# Mutations in a minibinder against archaeal Rpo11

The target was the archaeal DNA-directed RNA polymerase subunit Rpo11.

Target sequence: MDGINVIKNESKELILEFEDGDTTIPDMIAAELSGNDDVVFTGVTKDHPETGKPQLIIKTNKKKAAETLEKALEALDEKIAEIKKGINAKQ

Starting binder: GDVPLNLYFKSENDYYFARVYPSKDVFEAMRRAKTLEELLRVLEENGVEVELDVDPNAPSTLSLEVDEDGEAYLYVEADSRRKLPPRRRKSQ

Nothing was measured in the laboratory: all structures were predicted, and each effect was judged from a computed score for the interface.

Round 1. P22S replaced a proline in the binder's second strand that rested against target Phe41. The variant ranked lower than its parent, the starting design, and was dropped. It could not be placed reliably on the target, so any role for the proline's rigidity or nonpolar ring remained an inference.

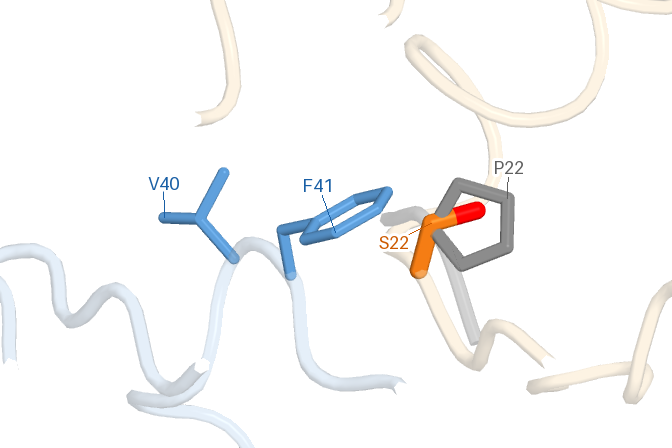
P22S beside target Val40 and Phe41, with the old side chain gray, the new one orange and target residues blue. Throughout, dashed lines are the polar contacts of just the one model drawn; some don't hold up in repeat predictions, and the text doesn't count them.

Round 2. F17W, V20L, N46Y and E51D were combined. Binder Phe17 had shared a backbone hydrogen bond with target Lys46, Val20 and Asn46 had touched target Phe41, and Glu51 had lain near the like-charged target Asp47. The set was predicted to be neutral and was not kept. Trp17 added packing on target Thr23, Val44, Lys46 and Pro49, but Tyr46 only grazed the target, and binder Ser23 lost its backbone bond to target Val40. Gains and losses may have cancelled.

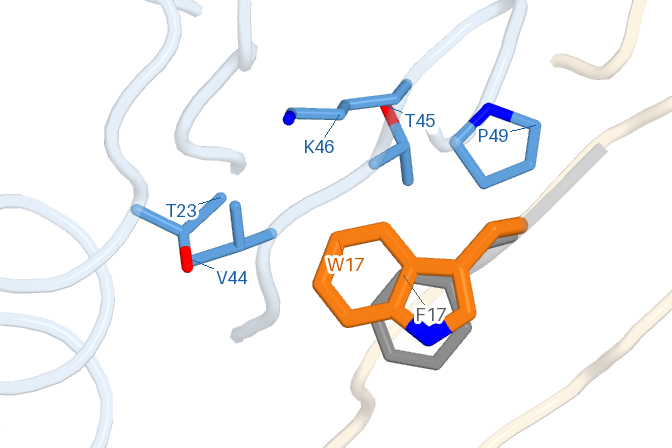
F17W with target Thr23, Val44, Thr45, Lys46 and Pro49.

Round 3. F17L, Y21I, N46V and R89V came together. Binder Tyr21 had lain against target Ala30, Ala31, Ser34 and Thr42; Phe17 and Asn46 had met target Lys46 and Phe41, respectively, and Arg89 had no stable contact. Computed binding went down, and the parent stayed. No dependable complex emerged. Isoleucine may not have reached the target helix as tyrosine did, but no mutation was isolated.

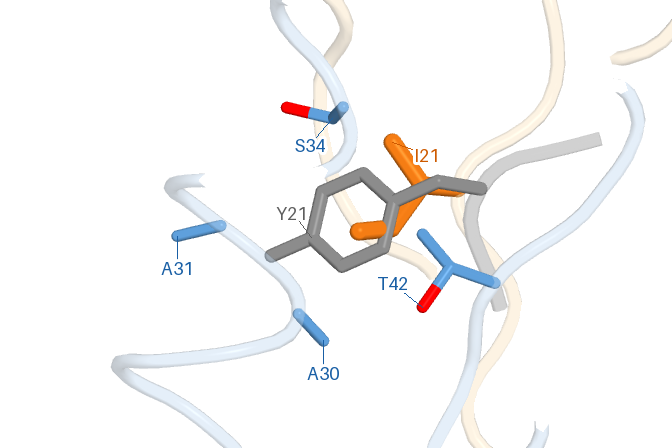
Y21I with target Ala30, Ala31, Ser34 and Thr42.

Round 4. P22V exchanged the binder proline on target Phe41 for a branched, nonpolar residue. The variant was inferior by the score and was discarded. Its placement was again uncertain, hinting that nonpolar character alone could not replace proline in this parent.

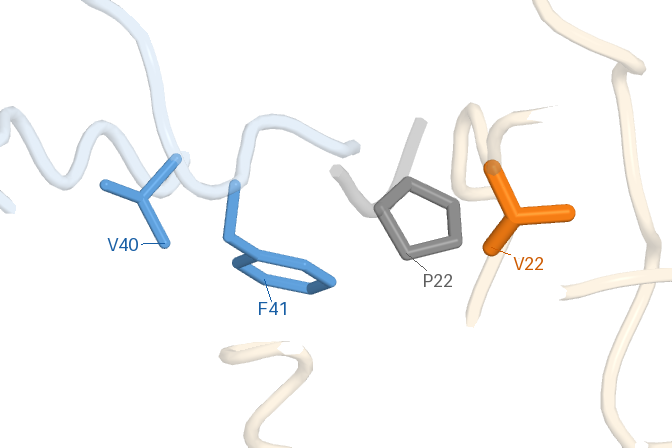
P22V near target Val40 and Phe41.

Round 5. D2L altered a loop residue near the binder's N-terminus that had only brushed target Ser34. The result was a large predicted gain, and this variant became the parent. Leu2 settled against target Ser34, Val39 and Val40, while binder Ser23 lost its packing and a hydrogen bond with that last valine. Leucine probably suited this largely nonpolar patch better than a carboxylate, which is costly to remove from water.

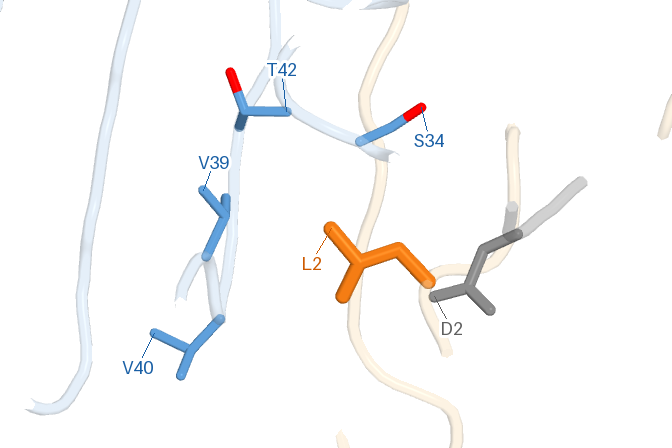
D2L with target Ser34, Val39, Val40 and Thr42, the old binder overlaid on the new pose.

Round 6. G1P, F17D, P22S and S23K were introduced together. Binder Gly1 had no lasting contact, while Phe17 had bonded to the backbone of target Lys46, Pro22 had touched target Phe41, and Ser23 had skimmed target Val40. The variant ranked higher, and all four mutations were carried forward. Asp17 and Ser22 preserved the earlier contacts, Lys23 leaned on target Val40, and binder Tyr16 gained packing and a hydrogen bond with target Thr45. No single mutation could be credited. P22S, unfavorable alone in round 1, was at least tolerated here, perhaps because Leu2 now secured that end of the interface.

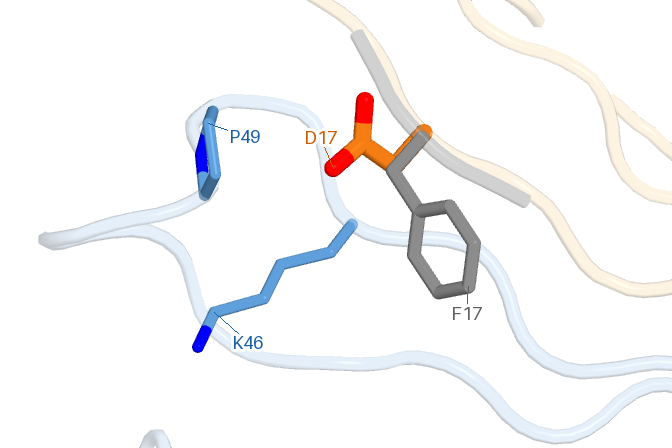
F17D with target Lys46 and Pro49.

Round 7. D17R reversed the charge of the binder residue paired with the backbone of target Lys46. The mutation was predicted to be deleterious and was not retained. Arg17 kept that bond and formed a salt bridge with target Asp27, but binder Tyr16 lost its hydrogen bond to target Thr45. A long cation pressed against the target's lysine may have cost more than the bridge returned.

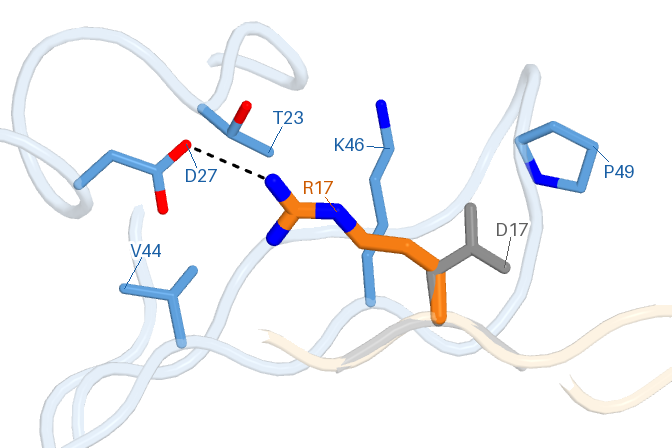
D17R with target Thr23, Asp27, Val44, Lys46 and Pro49.

Round 8. D14G, D17A, V48F and V54P were combined. Binder Asp14 had lightly touched target His48, Asp17 had paired with target Lys46, Val48 had rested on target Phe41 and Thr45, and Val54 had no regular partner. Computed binding went down sharply, leaving the parent in place. Phe48 additionally reached target Ile57, but binder Tyr16 lost its bond to target Thr45 and its contact with target Asp47, and binder Val20 left target Gly43. The bulky ring or flexible glycine might have disturbed the strand.

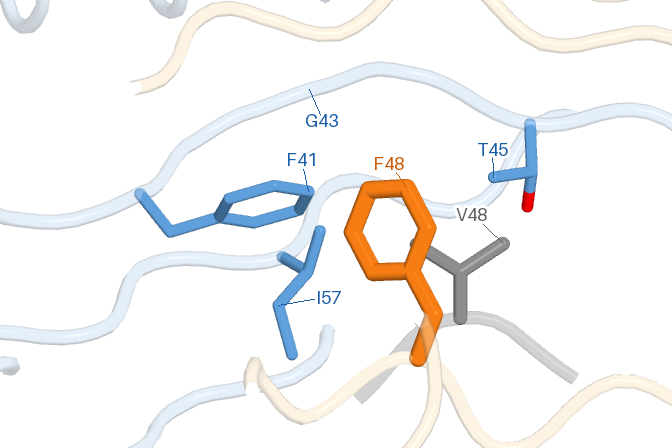
V48F with target Phe41, Gly43, Thr45 and Ile57.

Round 9. D17W placed a large aromatic residue at the binder position bonded to target Lys46. A predicted loss followed, and Asp17 stayed. Trp17 retained the backbone bond and lay against target Thr23 and Lys46, while binder Val20 lost contact with target Gly43. The added surface apparently did not offset the missing charge or a shift in the strand.

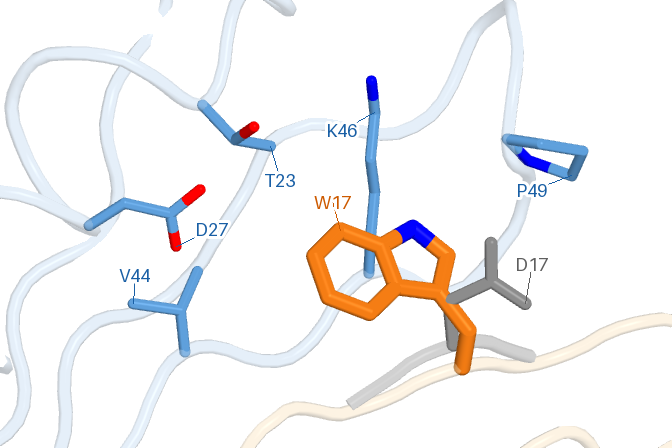
D17W with target Thr23, Asp27, Val44, Lys46 and Pro49.

Round 10. Y15K replaced a tyrosine in the binder's second strand that had leaned on target Pro49. The variant was superior by the score and became the parent. Lys15 kept that contact and added a backbone hydrogen bond with target His48. Longer strand pairing was the likely benefit, and the positive charge may also have suited nearby target Glu50, although no salt bridge appeared.

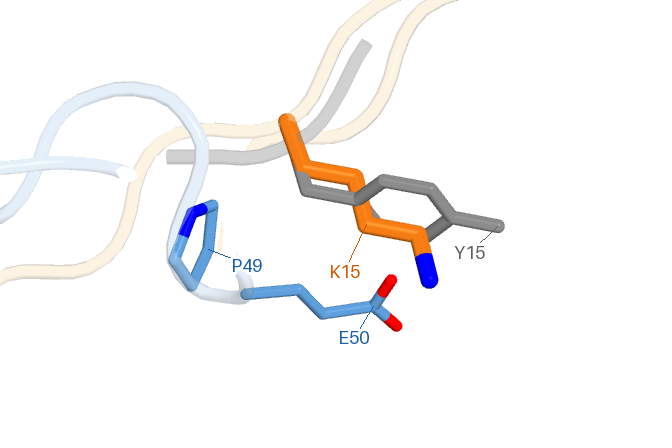
Y15K beside target Pro49 and Glu50.

Round 11. D14S, K15P, S22L and S60A were made together. Binder Asp14 by now hydrogen-bonded to target His48, Lys15 met target His48 and Pro49, Ser22 touched target Phe41, and Ser60 had no stable contact. The combination ranked lower and was dropped. Pro15 and Leu22 kept their predecessors' contacts, but Ser14 disengaged, and binder Glu45 and Glu51 lost their respective contacts with target Lys59 and Asp47. Losing the Asp14 bond was one plausible contributor.

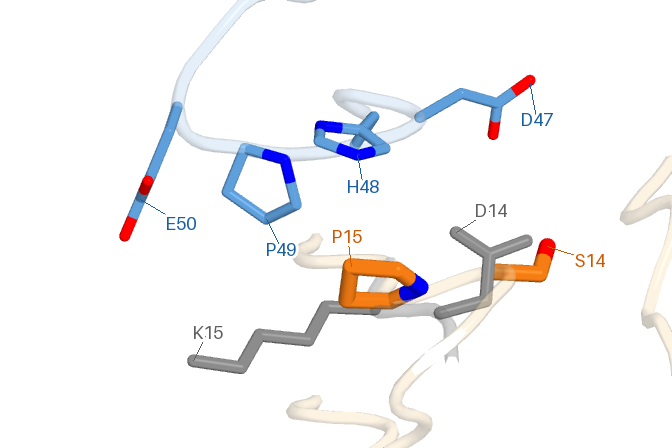
K15P and D14S with target Asp47, His48, Pro49 and Glu50.

Round 12. Y16R removed a binder tyrosine that had hydrogen-bonded to target Thr45 and lain across it and target Asp47. The mutation was predicted to be strongly deleterious and was rejected. Arg16 formed a salt bridge with that aspartate but lost both interactions with the threonine, and binder Glu51 lost its contact. A flat ring with a hydroxyl seemed to matter more here than an opposite charge.

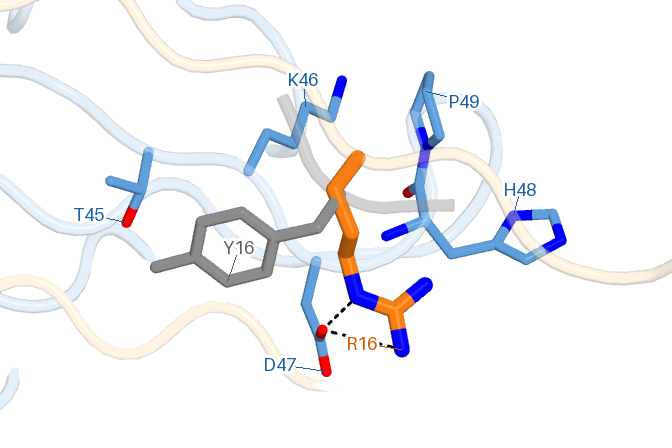
Y16R with target residues Thr45 through Pro49.

Round 13. D14E lengthened the acidic binder residue that bonded to target His48 and sat close to target Asp47. Computed binding was essentially unchanged, so the parent kept Asp14. Glu14 reproduced both the hydrogen bond and the proximity of like charges, suggesting that either acid could serve.

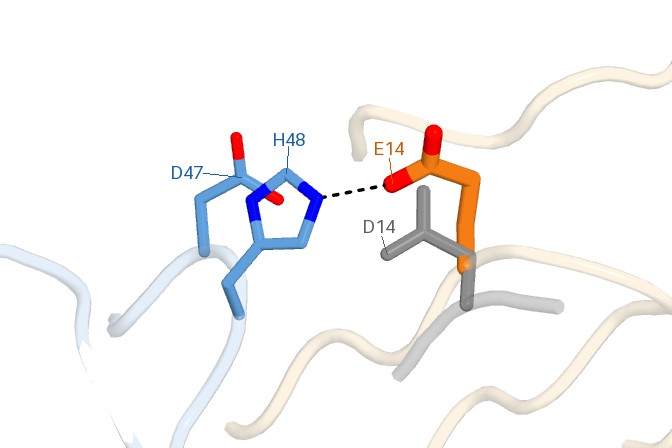
D14E beside target Asp47 and His48.

Round 14. L5V, D14G, K15F and D17E were combined. Binder Leu5 had no persistent contact, Asp14 and Lys15 had bonded to target His48, and Asp17 had met target Lys46 and Pro49. The variant ranked far lower and was discarded. Both bonds to the histidine disappeared, Phe15 only skimmed target Pro49, and Glu17 kept just its backbone bond. Loosening at this end of the strand probably contributed, though the mutations' effects could not be separated.

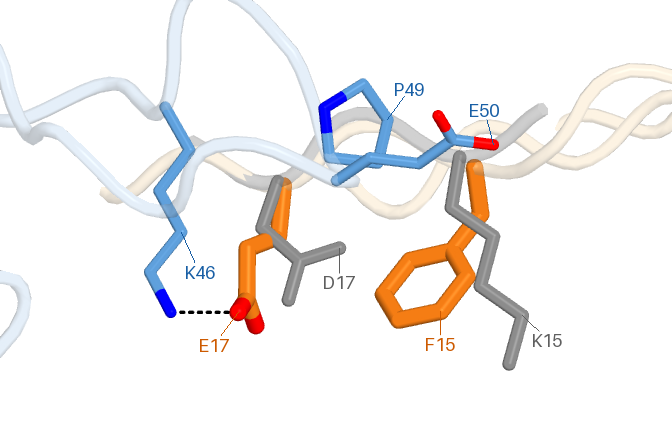
D17E and K15F with target Lys46, Pro49 and Glu50.

Round 15. D17R was repeated in the Lys15 parent, where binder Asp17 paired with target Lys46 and touched target Pro49. The variant was inferior by the score and was not kept. Arg17 held the backbone bond and lay against both residues, this time without a salt bridge. The contacts did not explain the loss, although repulsion from the target lysine remained plausible.

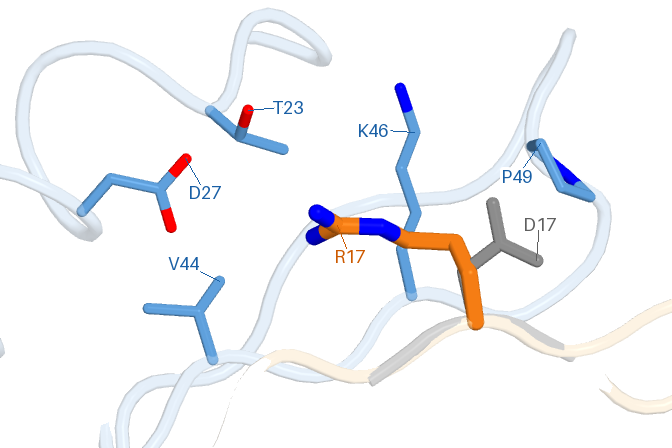
D17R among target Thr23, Asp27, Val44, Lys46 and Pro49.

Round 16. L2F enlarged the binder residue seated on target Ser34, Val39 and Val40. The predicted loss was large, and Leu2 stayed. No reliable binding arrangement was obtained; a rigid aromatic ring may have fitted poorly where the branched leucine had sat.

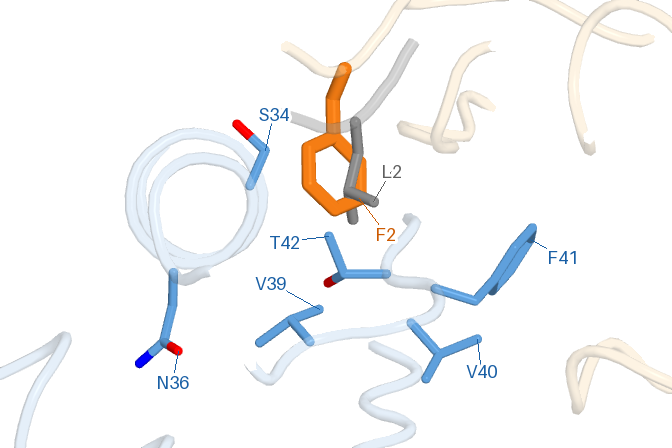
L2F with target Ser34, Asn36 and Val39 through Thr42.

The best design was the parent established in round 10. It carried G1P, D2L, Y15K, F17D, P22S and S23K, ranked far higher than the start, and had a confidently predicted interface.

Final binder: PLVPLNLYFKSENDKYDARVYSKKDVFEAMRRAKTLEELLRVLEENGVEVELDVDPNAPSTLSLEVDEDGEAYLYVEADSRRKLPPRRRKSQ

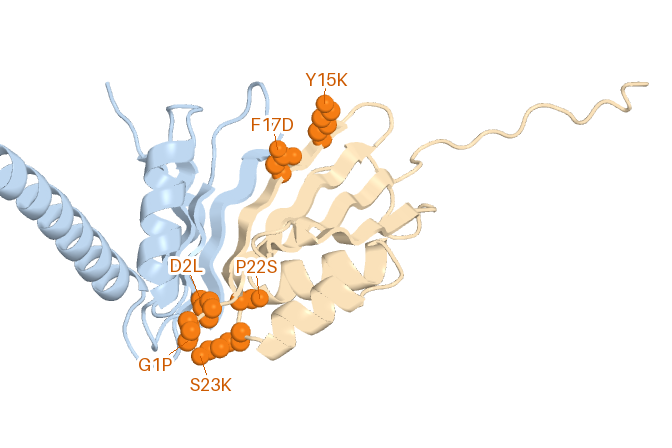
The final complex, with the target pale blue, the binder pale orange and side chains that differ from the start as orange spheres.

Overall, the predictions favored a binder strand paired along the target, with backbone bonds from binder positions 15, 17, 19 and 21 to target His48, Lys46, Val44 and Thr42, respectively. Single mutations gave the strongest support to leucine at binder position 2, against target Val39 and Val40, and tyrosine at 16, over target Thr45. They also favored lysine over tyrosine at 15 and a small acidic residue at 17, while either acid served at 14. Binder Tyr21 covered the target helix, and binder Val20, Ser22, Asn46 and Val48 surrounded target Phe41, although side-chain preferences at these positions were less clearly resolved.

The predictions disfavored aspartate or phenylalanine at binder position 2, arginine at 16, and arginine or tryptophan at 17. Combinations that removed the acid at 14 also ranked lower, as did replacing Pro22 alone in the starting design. Neither a new salt bridge nor extra aromatic packing ensured a predicted gain, particularly when existing contacts along the strand were lost.